The starting design is a nanobody set against a mostly helical face of its target, a bacterial HigA family antidote protein.

Target: MAIAREQLKDMDFRDVATGILLAPVHPGEVLLQDFIEPLGLTRYKVAKLAGVQQRRIDEICAGTRGVTGDTALRLARLFGTDAAFWVNLQAQYDLETTYRALHERIEAEVTPLALAA

Starting nanobody: QVQLQESGGGLVAAGGSLRLSCAASGNIFSIRIMGWYRQAPGKERELVASIYYGGGELYADSVKGRFTISRDNAKNTVYLAMASLKPEDTAVYYCAARLYSSGPYFIRSQEAYDYWGQGTQVTVSS

Predicted starting complex, target first:
Amino acid sequence: MAIAREQLKDMDFRDVATGILLAPVHPGEVLLQDFIEPLGLTRYKVAKLAGVQQRRIDEICAGTRGVTGDTALRLARLFGTDAAFWVNLQAQYDLETTYRALHERIEAEVTPLALAA
Amino acid sequence: QVQLQESGGGLVAAGGSLRLSCAASGNIFSIRIMGWYRQAPGKERELVASIYYGGGELYADSVKGRFTISRDNAKNTVYLAMASLKPEDTAVYYCAARLYSSGPYFIRSQEAYDYWGQGTQVTVSS
């Protein structure tokens, strides 16, 4: 919970037209807030238990590194989830952030294929 | 200010299927996680499945391979498709929602959820 209040004030709430849409959820936020912190673990301990460098866990939790298949498998084994849980969170995050940043450009550059019978 | 309304419960024979629905209304764009819990008579309420806004799904071990959680964002509705039902699946099923929360609750804990529906009964007969 170390960043919750400042994060909420600085996130897209105030910049979104409705004022109630949340920013896309990075899998690192899920890892930190819903797994690590409530289980009384540290990022150091999680990295050690998952067999990865602490920098990897730190960057994932900070939202600056994505969850790869390797990390997803390790986290799934550690926390008793499916690996797909982590991979799907990452994939949706990537899609949503890319859509918000680039969809107008992509729509201008790419014309749907006209498929005839 | 989120309201949750379950539907789709009922009586079904062992081996049968049901689909539960949970419609969310109110401040729905702040919902981060939706899930299903169940409580059999004399037992603790337990997680069945949950789904993140981003599409990550969690299941209890007892329902993996038989139950599927899904979400229709256009209708603000979450579904629980239940197949291969067993008598031990008999319970009241509750829909639950978590907004951004200040509490340090593990996602499988019921304290992680801010809003609850009134429940729908599922009864699986032998």
């Amino acid at each position: 919970m170390a960043i919750a209040r400042e994060q909420l004030k600085d996130m897209d709430f105030r910049d979104v037209a409705t004022g109630i849409l949340l920013a896309p959820v990075h899998p690192g936020e899920v890892l930190l807030q819903d797994f690590i912190e409530p289980l009384g673990l540290t990022r150091y301990k999680v990295a050690k238990l998952a067999g990865v460098q602490q920098r990897r866990i730190d960057e994932i939790c900070a939202g600056t590194r994505g969850v790869t298949g390797d990390t997803a498998l390790r986290l799934a084994r550690l926390f008793g989830t499916d690996a797909a849980f982590w991979v799907n969170l990452q994939a949706q995050y990537d899609l949503e952030t890319t859509y918000r940043a680039l969809h107008e450009r992509i729509e201008a550059e790419v014309t749907p294929l006209a498929l005839a019978a | 200010q989120v309201q949750l309304q379950e539907s789709g419960g009922g009586l079904v024979a062992a081996g049968g299927s049901l689909r539960l629905s949970c419609a969310a209304s109110g401040n729905i764009f702040s919902i981060r996680i939706m899930g299903w819990y169940r409580q059999a008579p004399g037992k603790e309420r337990e997680l069945v499945a949950s789904i993140y806004y981003g599409g990550g799904e969690l299941y209890a071990d007892s329902v993996k391979g038989r139950f599927t959680i899904s979400r229709d964002n256009a209708k603000n509705t979450v579904y629980l498709a239940m197949a291969s039902l067993k008598p031990e699946d008999t319970a009241v099923y509750y829909c639950a929602a978590r907004l951004y929360s200040s509490g340090p609750y593990f996602i499988r804990s019921q304290e992680a959820y801010d809003y609850w529906g009134q429940g729908t009964q599922v009864t699986v007969s032998s």

Residues are numbered sequentially along each chain, not by an antibody scheme. The structures are computer models, and every verdict on binding is likewise a prediction rather than a measurement.

The nanobody's Arg32, Tyr52, Arg98 and Ile107 converge on target Asp34. In CDR2, Tyr52 also lies against target Val30, Phe85 and Leu89, while in CDR3, Phe106 covers target Phe35, Pro38 and Leu39. Each variant is built on, and compared with, the best design so far, called the template. All changes are in the nanobody.

The first variant is Gly55Asn + Phe106Tyr. Gly55 grazes target Asn88, and Phe106 sits on the hydrophobic patch around Pro38. Predicted binding is improved, and this becomes the template. Asn55 hydrogen-bonds to target Gln92, while Tyr106 preserves the ring's packing. The added bond may help, but the two changes cannot be judged separately.

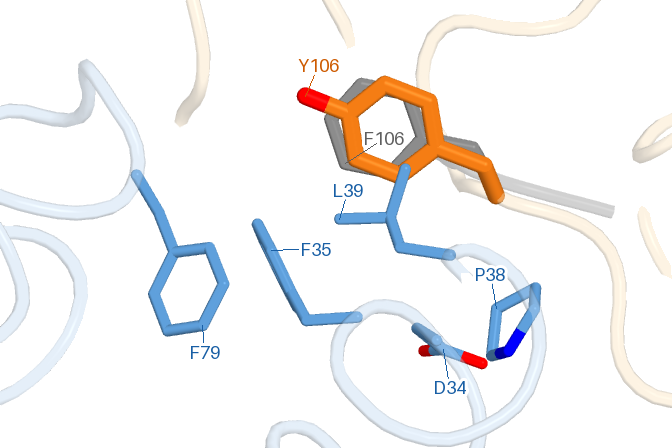
Phe106Tyr beside target Phe35, Pro38 and Leu39, with the old side chain gray, the new one orange and target residues blue. The close-ups each come from a single predicted structure, whose polar contacts are dashed; the text goes by what most predictions agree on, which may be fewer bonds.

Phe29Ser + Tyr105Gly replaces a ring now resting on target Arg14 and Thr18 and another skimming Gln33, Asp34 and Pro38. Predicted binding is unchanged, so the template stays. Ser29 makes only glancing contact, while Gly105 forms a backbone hydrogen bond with target Gln33. A loss and a gain may cancel, or both may be minor.

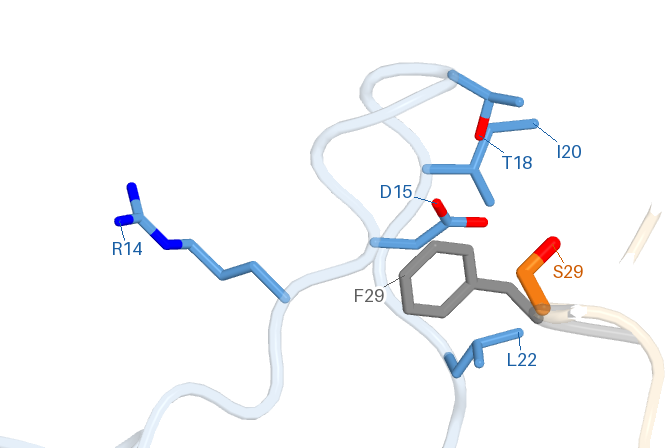
Phe29Ser near target Arg14, Thr18 and Ile20.

Arg32Tyr changes a CDR1 residue that forms a salt bridge with target Asp34. The predicted effect is positive, and the change is kept. Tyr32 hydrogen-bonds to Asp34 and packs against target Val25, while the nanobody's Tyr53 gains contact with target Leu22. Tyrosine probably suits this spot because it serves both the carboxylate and its nonpolar surroundings.

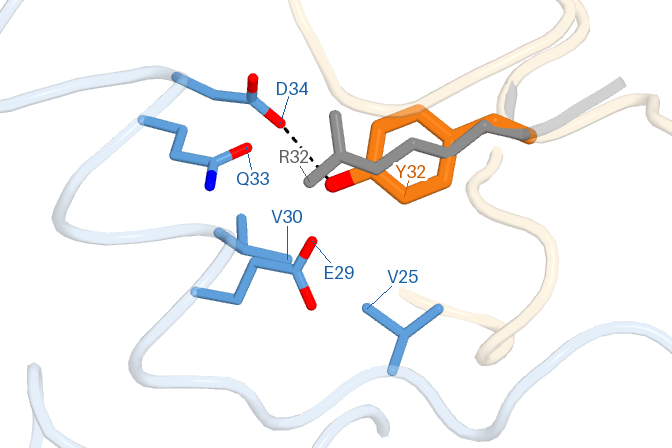
Arg32Tyr with target Val25 and Asp34.

Gly54Ile adds a branched side chain where CDR2 passes lightly over target Asn88, Leu89 and Gln92. Predicted binding is reduced. Ile54 reaches target Val25 and Leu89, but neighboring Tyr53 loses its packing and hydrogen bond with target Glu96. The added bulk seems to cost more next door than it earns.

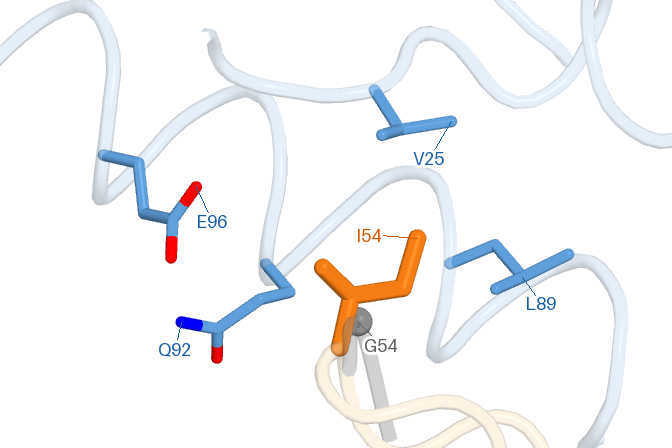
Gly54Ile among target Val25, Leu89 and Glu96.

Next comes Glu57Ile + Tyr100Lys + Ile107Pro. Glu57 brushes target Phe85, Tyr100 has no consistent partner in this template, and Ile107 packs on target Phe35 with a backbone hydrogen bond to Asp34. Predicted binding is improved, and all three are carried forward. Lys100 lies along target Leu22 and forms a salt bridge with Glu29, a plausible though unisolated source of the gain. Pro107 gives up the backbone bond but packs on Asp34 and Phe35, and Ile57 remains marginal.

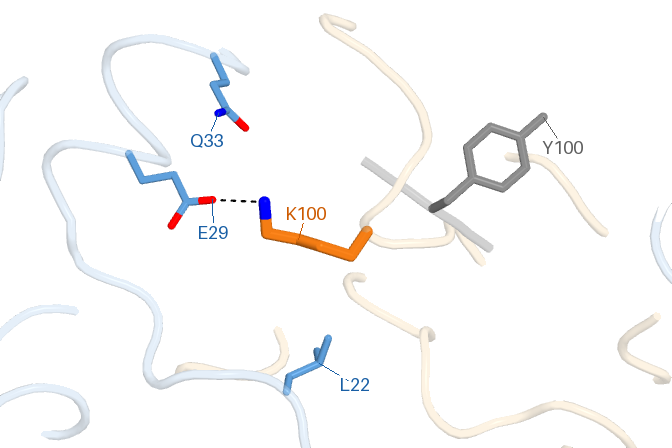
Tyr100Lys with target Leu22 and Glu29.

Phe29Asp puts a charge in place of a ring now lying on target Ile20. The predicted effect is neutral, and the template stands. Asp29 also rests on Ile20, suggesting that this contact does not need an aromatic residue.

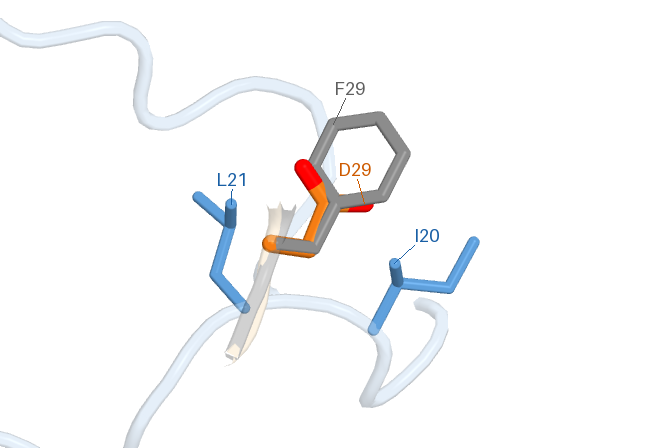
Phe29Asp near target Ile20 and Leu21, with the old binder laid onto the new pose.

In Tyr52His + Pro104Arg + Tyr106Trp, Tyr52 starts out bonded to target Asp34 amid Val30, Phe85 and Leu89, Pro104 touches target Gln33 and Glu37, and Tyr106 covers the Pro38 patch. Predicted binding is sharply reduced. His52 keeps the hydrogen bond but loses Leu89, Arg104 makes only faint contact, and Trp106 loses Pro38. Poorer fit at either aromatic site could be responsible.

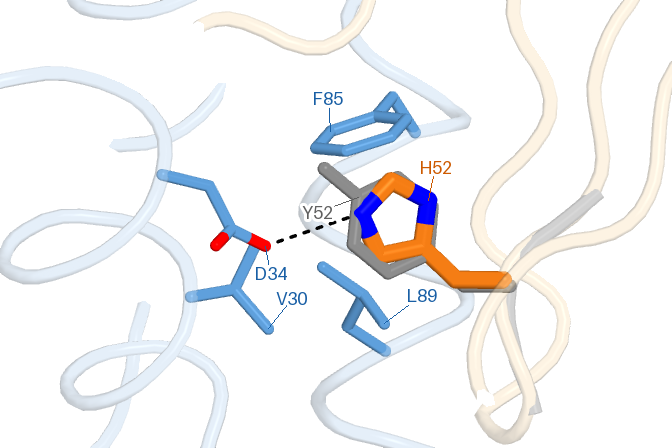
Tyr52His with target Val30, Asp34, Phe85 and Leu89, the old binder laid onto the new pose.

Tyr52Arg changes only the ring that links target Asp34 to those hydrophobic residues. The predicted effect is strongly negative, and the model finds no reliable placement for the nanobody. Arginine could in principle pair with Asp34, but a flexible, charged side chain is probably a poor substitute against Val30, Phe85 and Leu89.

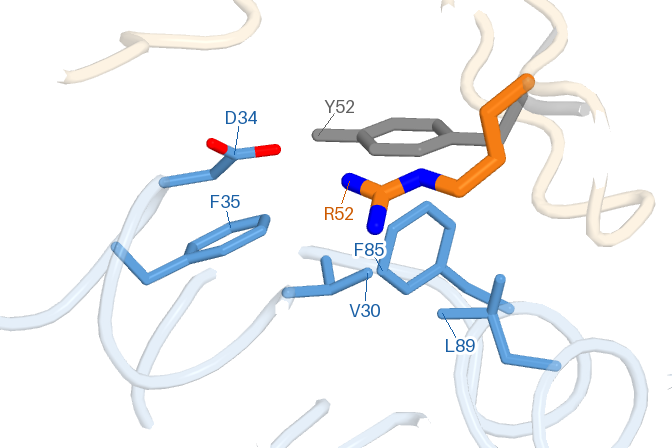
Tyr52Arg near target Val30, Asp34 and Phe85, with the variant laid onto the earlier pose.

Ile57Glu restores the original residue where isoleucine just reaches target Phe85. Predicted binding is unchanged, and Ile57 stays. Glutamate is equally peripheral, so the earlier gain probably came from Lys100, Pro107 or both.

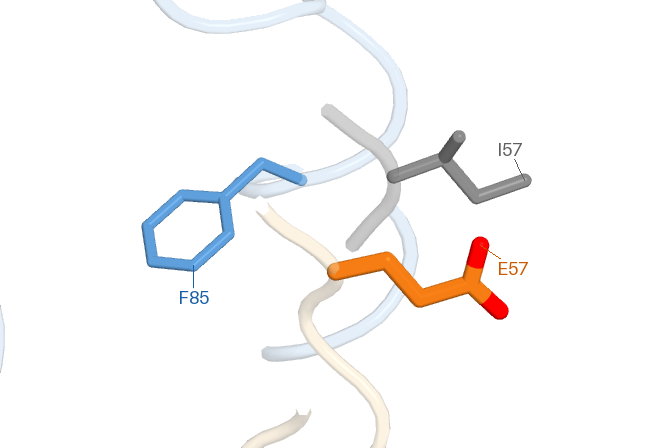
Ile57Glu beside target Phe85.

Phe29Asn + Gly54Ser + Tyr106Gln alters the contact with target Ile20, the close approach to Asn88 and Leu89, and the cover over the Pro38 patch. Predicted binding is greatly reduced, and the nanobody adopts a different pose. Asn29 has no stable partner, Ser54 meets target Asn88 and Leu89, and Gln106 merely grazes target Glu29. Losing the ring at 106 is a likely contributor, though it is not tested alone here.

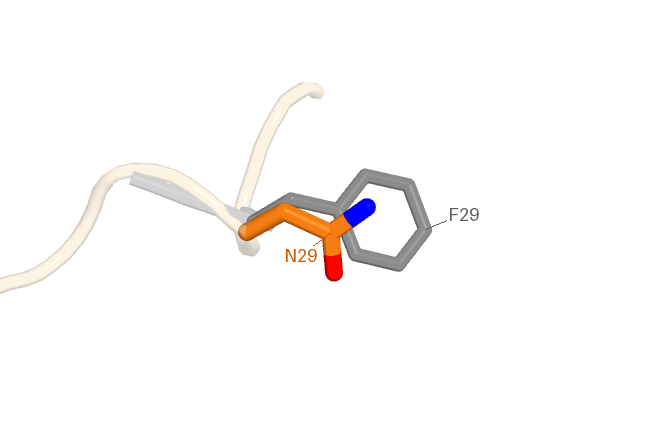
Phe29Asn, with the old binder laid onto the new pose and no target residue close enough to draw.

Tyr52Met + Tyr53Met replaces adjacent CDR2 rings, the first bonded to target Asp34 and the second touching target Leu22 and bonded to Glu96. The predicted effect is strongly negative, with no dependable pose. Methionine is hydrophobic but lacks both the flat ring and the hydroxyl, which may be why the pair fails.

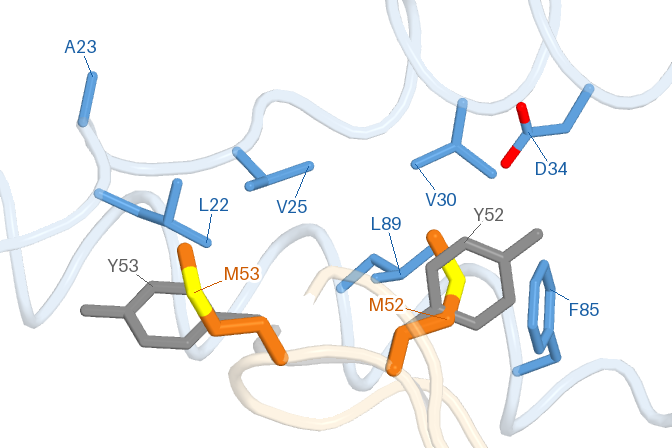
Tyr52Met + Tyr53Met near target Leu22, Asp34 and Phe85, with the variant laid onto the earlier pose.

Tyr53Phe + Gly56Leu + Pro107Ile involves the tyrosine bonded to target Glu96, a glycine skimming target Phe85 and Leu89, and the proline on target Asp34 and Phe35. Predicted binding is much reduced, and the placement becomes uncertain. Earlier templates accommodated Ile107, so suspicion falls more on the missing hydroxyl or on crowding at 56.

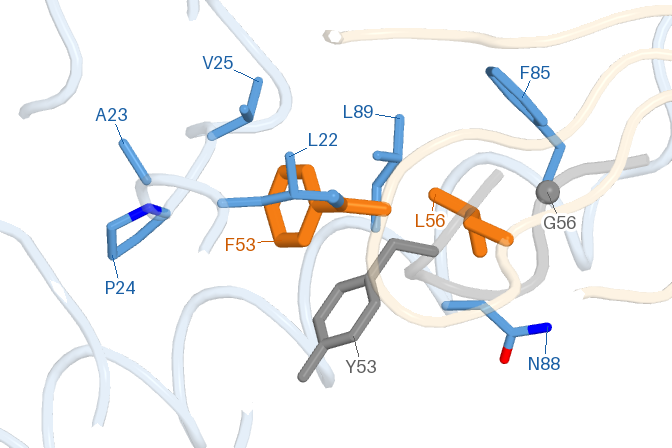
Tyr53Phe + Gly56Leu near target Leu22, Phe85 and Leu89.

Phe29Trp enlarges the ring on target Ile20. Predicted binding is unchanged, and the change is not kept. Trp29 only brushes target Ile20 and Leu22, again suggesting that little depends on this side chain.

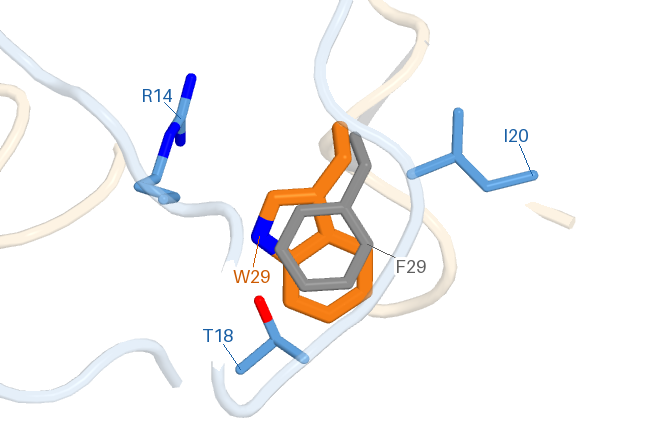
Phe29Trp near target Arg14, Thr18 and Ile20, with the old binder laid onto the new pose.

Tyr105Leu swaps the CDR3 ring that skims target Gln33, Asp34 and Pro38. The predicted effect is neutral, leaving the template as it is. Leucine makes the same light contacts, so the ring apparently adds little.

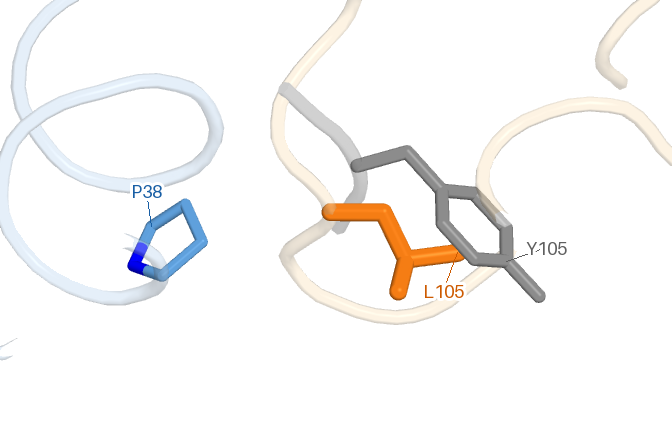
Tyr105Leu beside target Pro38.

Tyr32Phe + Gly54Ala + Arg98Asp changes a hydrogen-bond partner of target Asp34, the glycine near target Leu89, and a salt-bridge partner of Asp34. Predicted binding is severely reduced, and no convincing pose emerges. Removing the hydroxyl and reversing the charge probably leave Asp34 poorly matched, although Ala54 may contribute too.

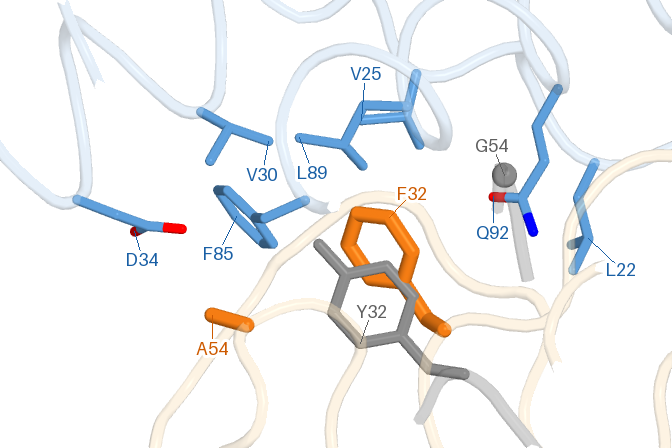
Tyr32Phe + Gly54Ala near target Val25, Asp34 and Leu89.

Tyr106Lys replaces just the ring over target Phe35, Pro38 and Leu39. The predicted effect is large and negative. Lys106 hardly reaches Pro38, and the nanobody also loses Arg98's salt bridge to target Asp34 and Pro104's packing on target Gln33. The ring seems both to cover the patch and to hold CDR3 in position.

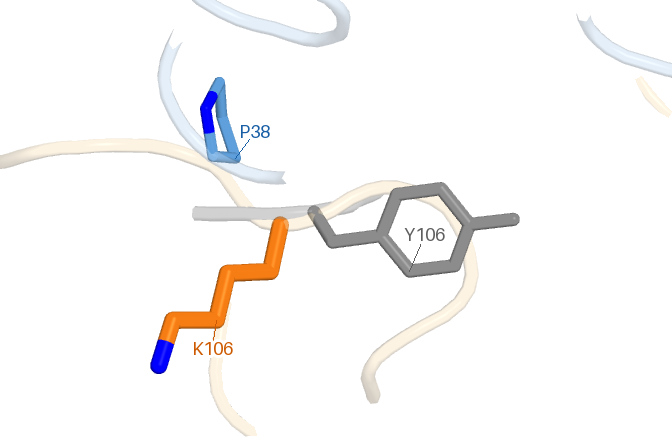
Tyr106Lys beside target Pro38, with the old binder laid onto the new pose.

Pro104Met changes the residue resting on target Gln33 and Glu37. Predicted binding is unchanged, and proline stays. Met104 retains only the Glu37 contact, which suggests some tolerance at this position.

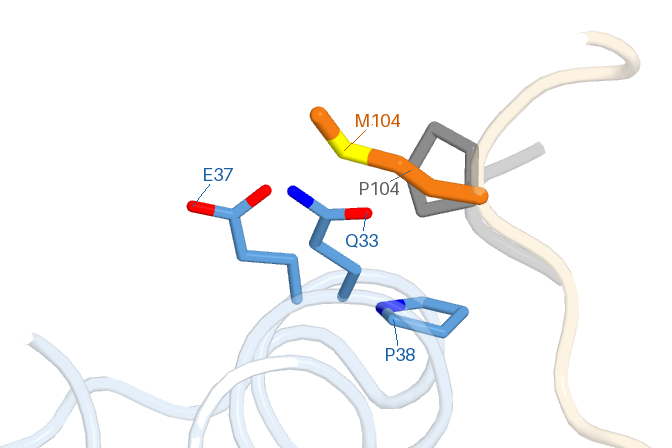
Pro104Met with target Gln33, Glu37 and Pro38.

Tyr105Gly, now on its own, removes the side chain lightly touching target Gln33, Asp34 and Pro38. Predicted binding is improved, and the change is kept. Gly105 bonds backbone to backbone with target Gln33. Elsewhere, the nanobody's Ser30 gains hydrogen bonds to the backbone of target Ile20 and Tyr32 reaches target Leu22, although Asn55 loses its bond to target Gln92. Glycine may let the loop settle closer. Its earlier neutral showing came with Phe29Ser and a different template, either of which could have masked the benefit.

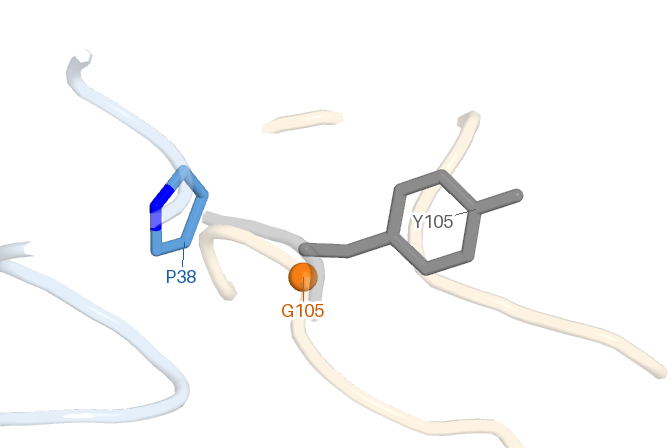
Tyr105Gly beside target Pro38.

This variant is the best overall, with a confidently modelled interface and predicted binding greatly improved over the start. It carries Arg32Tyr + Gly55Asn + Glu57Ile + Tyr100Lys + Tyr105Gly + Phe106Tyr + Ile107Pro.

Final nanobody: QVQLQESGGGLVAAGGSLRLSCAASGNIFSIYIMGWYRQAPGKERELVASIYYGNGILYADSVKGRFTISRDNAKNTVYLAMASLKPEDTAVYYCAARLKSSGPGYPRSQEAYDYWGQGTQVTVSS

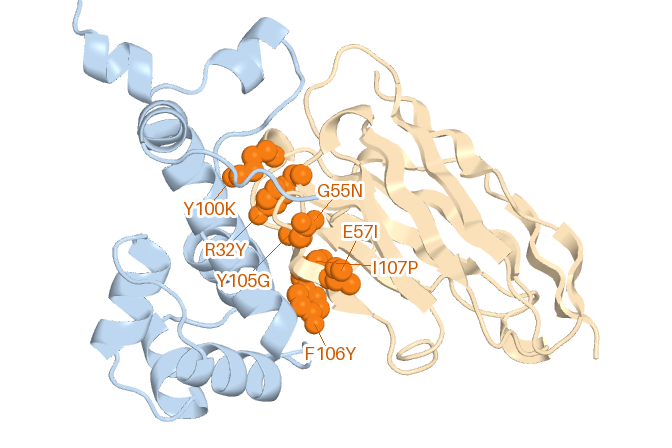
The final complex, with the target pale blue, the binder pale orange and the side chains that differ from the start as orange spheres.

For this target, the predictions favor tyrosines at nanobody positions 32 and 52, which hydrogen-bond to target Asp34 while packing on nearby hydrophobic residues, and tyrosine or phenylalanine at 106 over target Phe35, Pro38 and Leu39. Glycine is preferred at 105, where the backbone meets target Gln33. The favored design also has Tyr53 on target Leu22 and Glu96, Lys100 paired with target Glu29, and Pro107 on target Phe35, though none was tested alone. Its Leu58 on target Phe85, Lys64 paired with target Asp82 and Arg108 bonded to target Gly80 were never varied. Nanobody positions 29, 57 and 104 appear tolerant. The predictions argue against bulk at 54, against trading the rings at 52 and 106 for charged or flexible side chains, and, less directly, against stripping target Asp34 of its polar partners.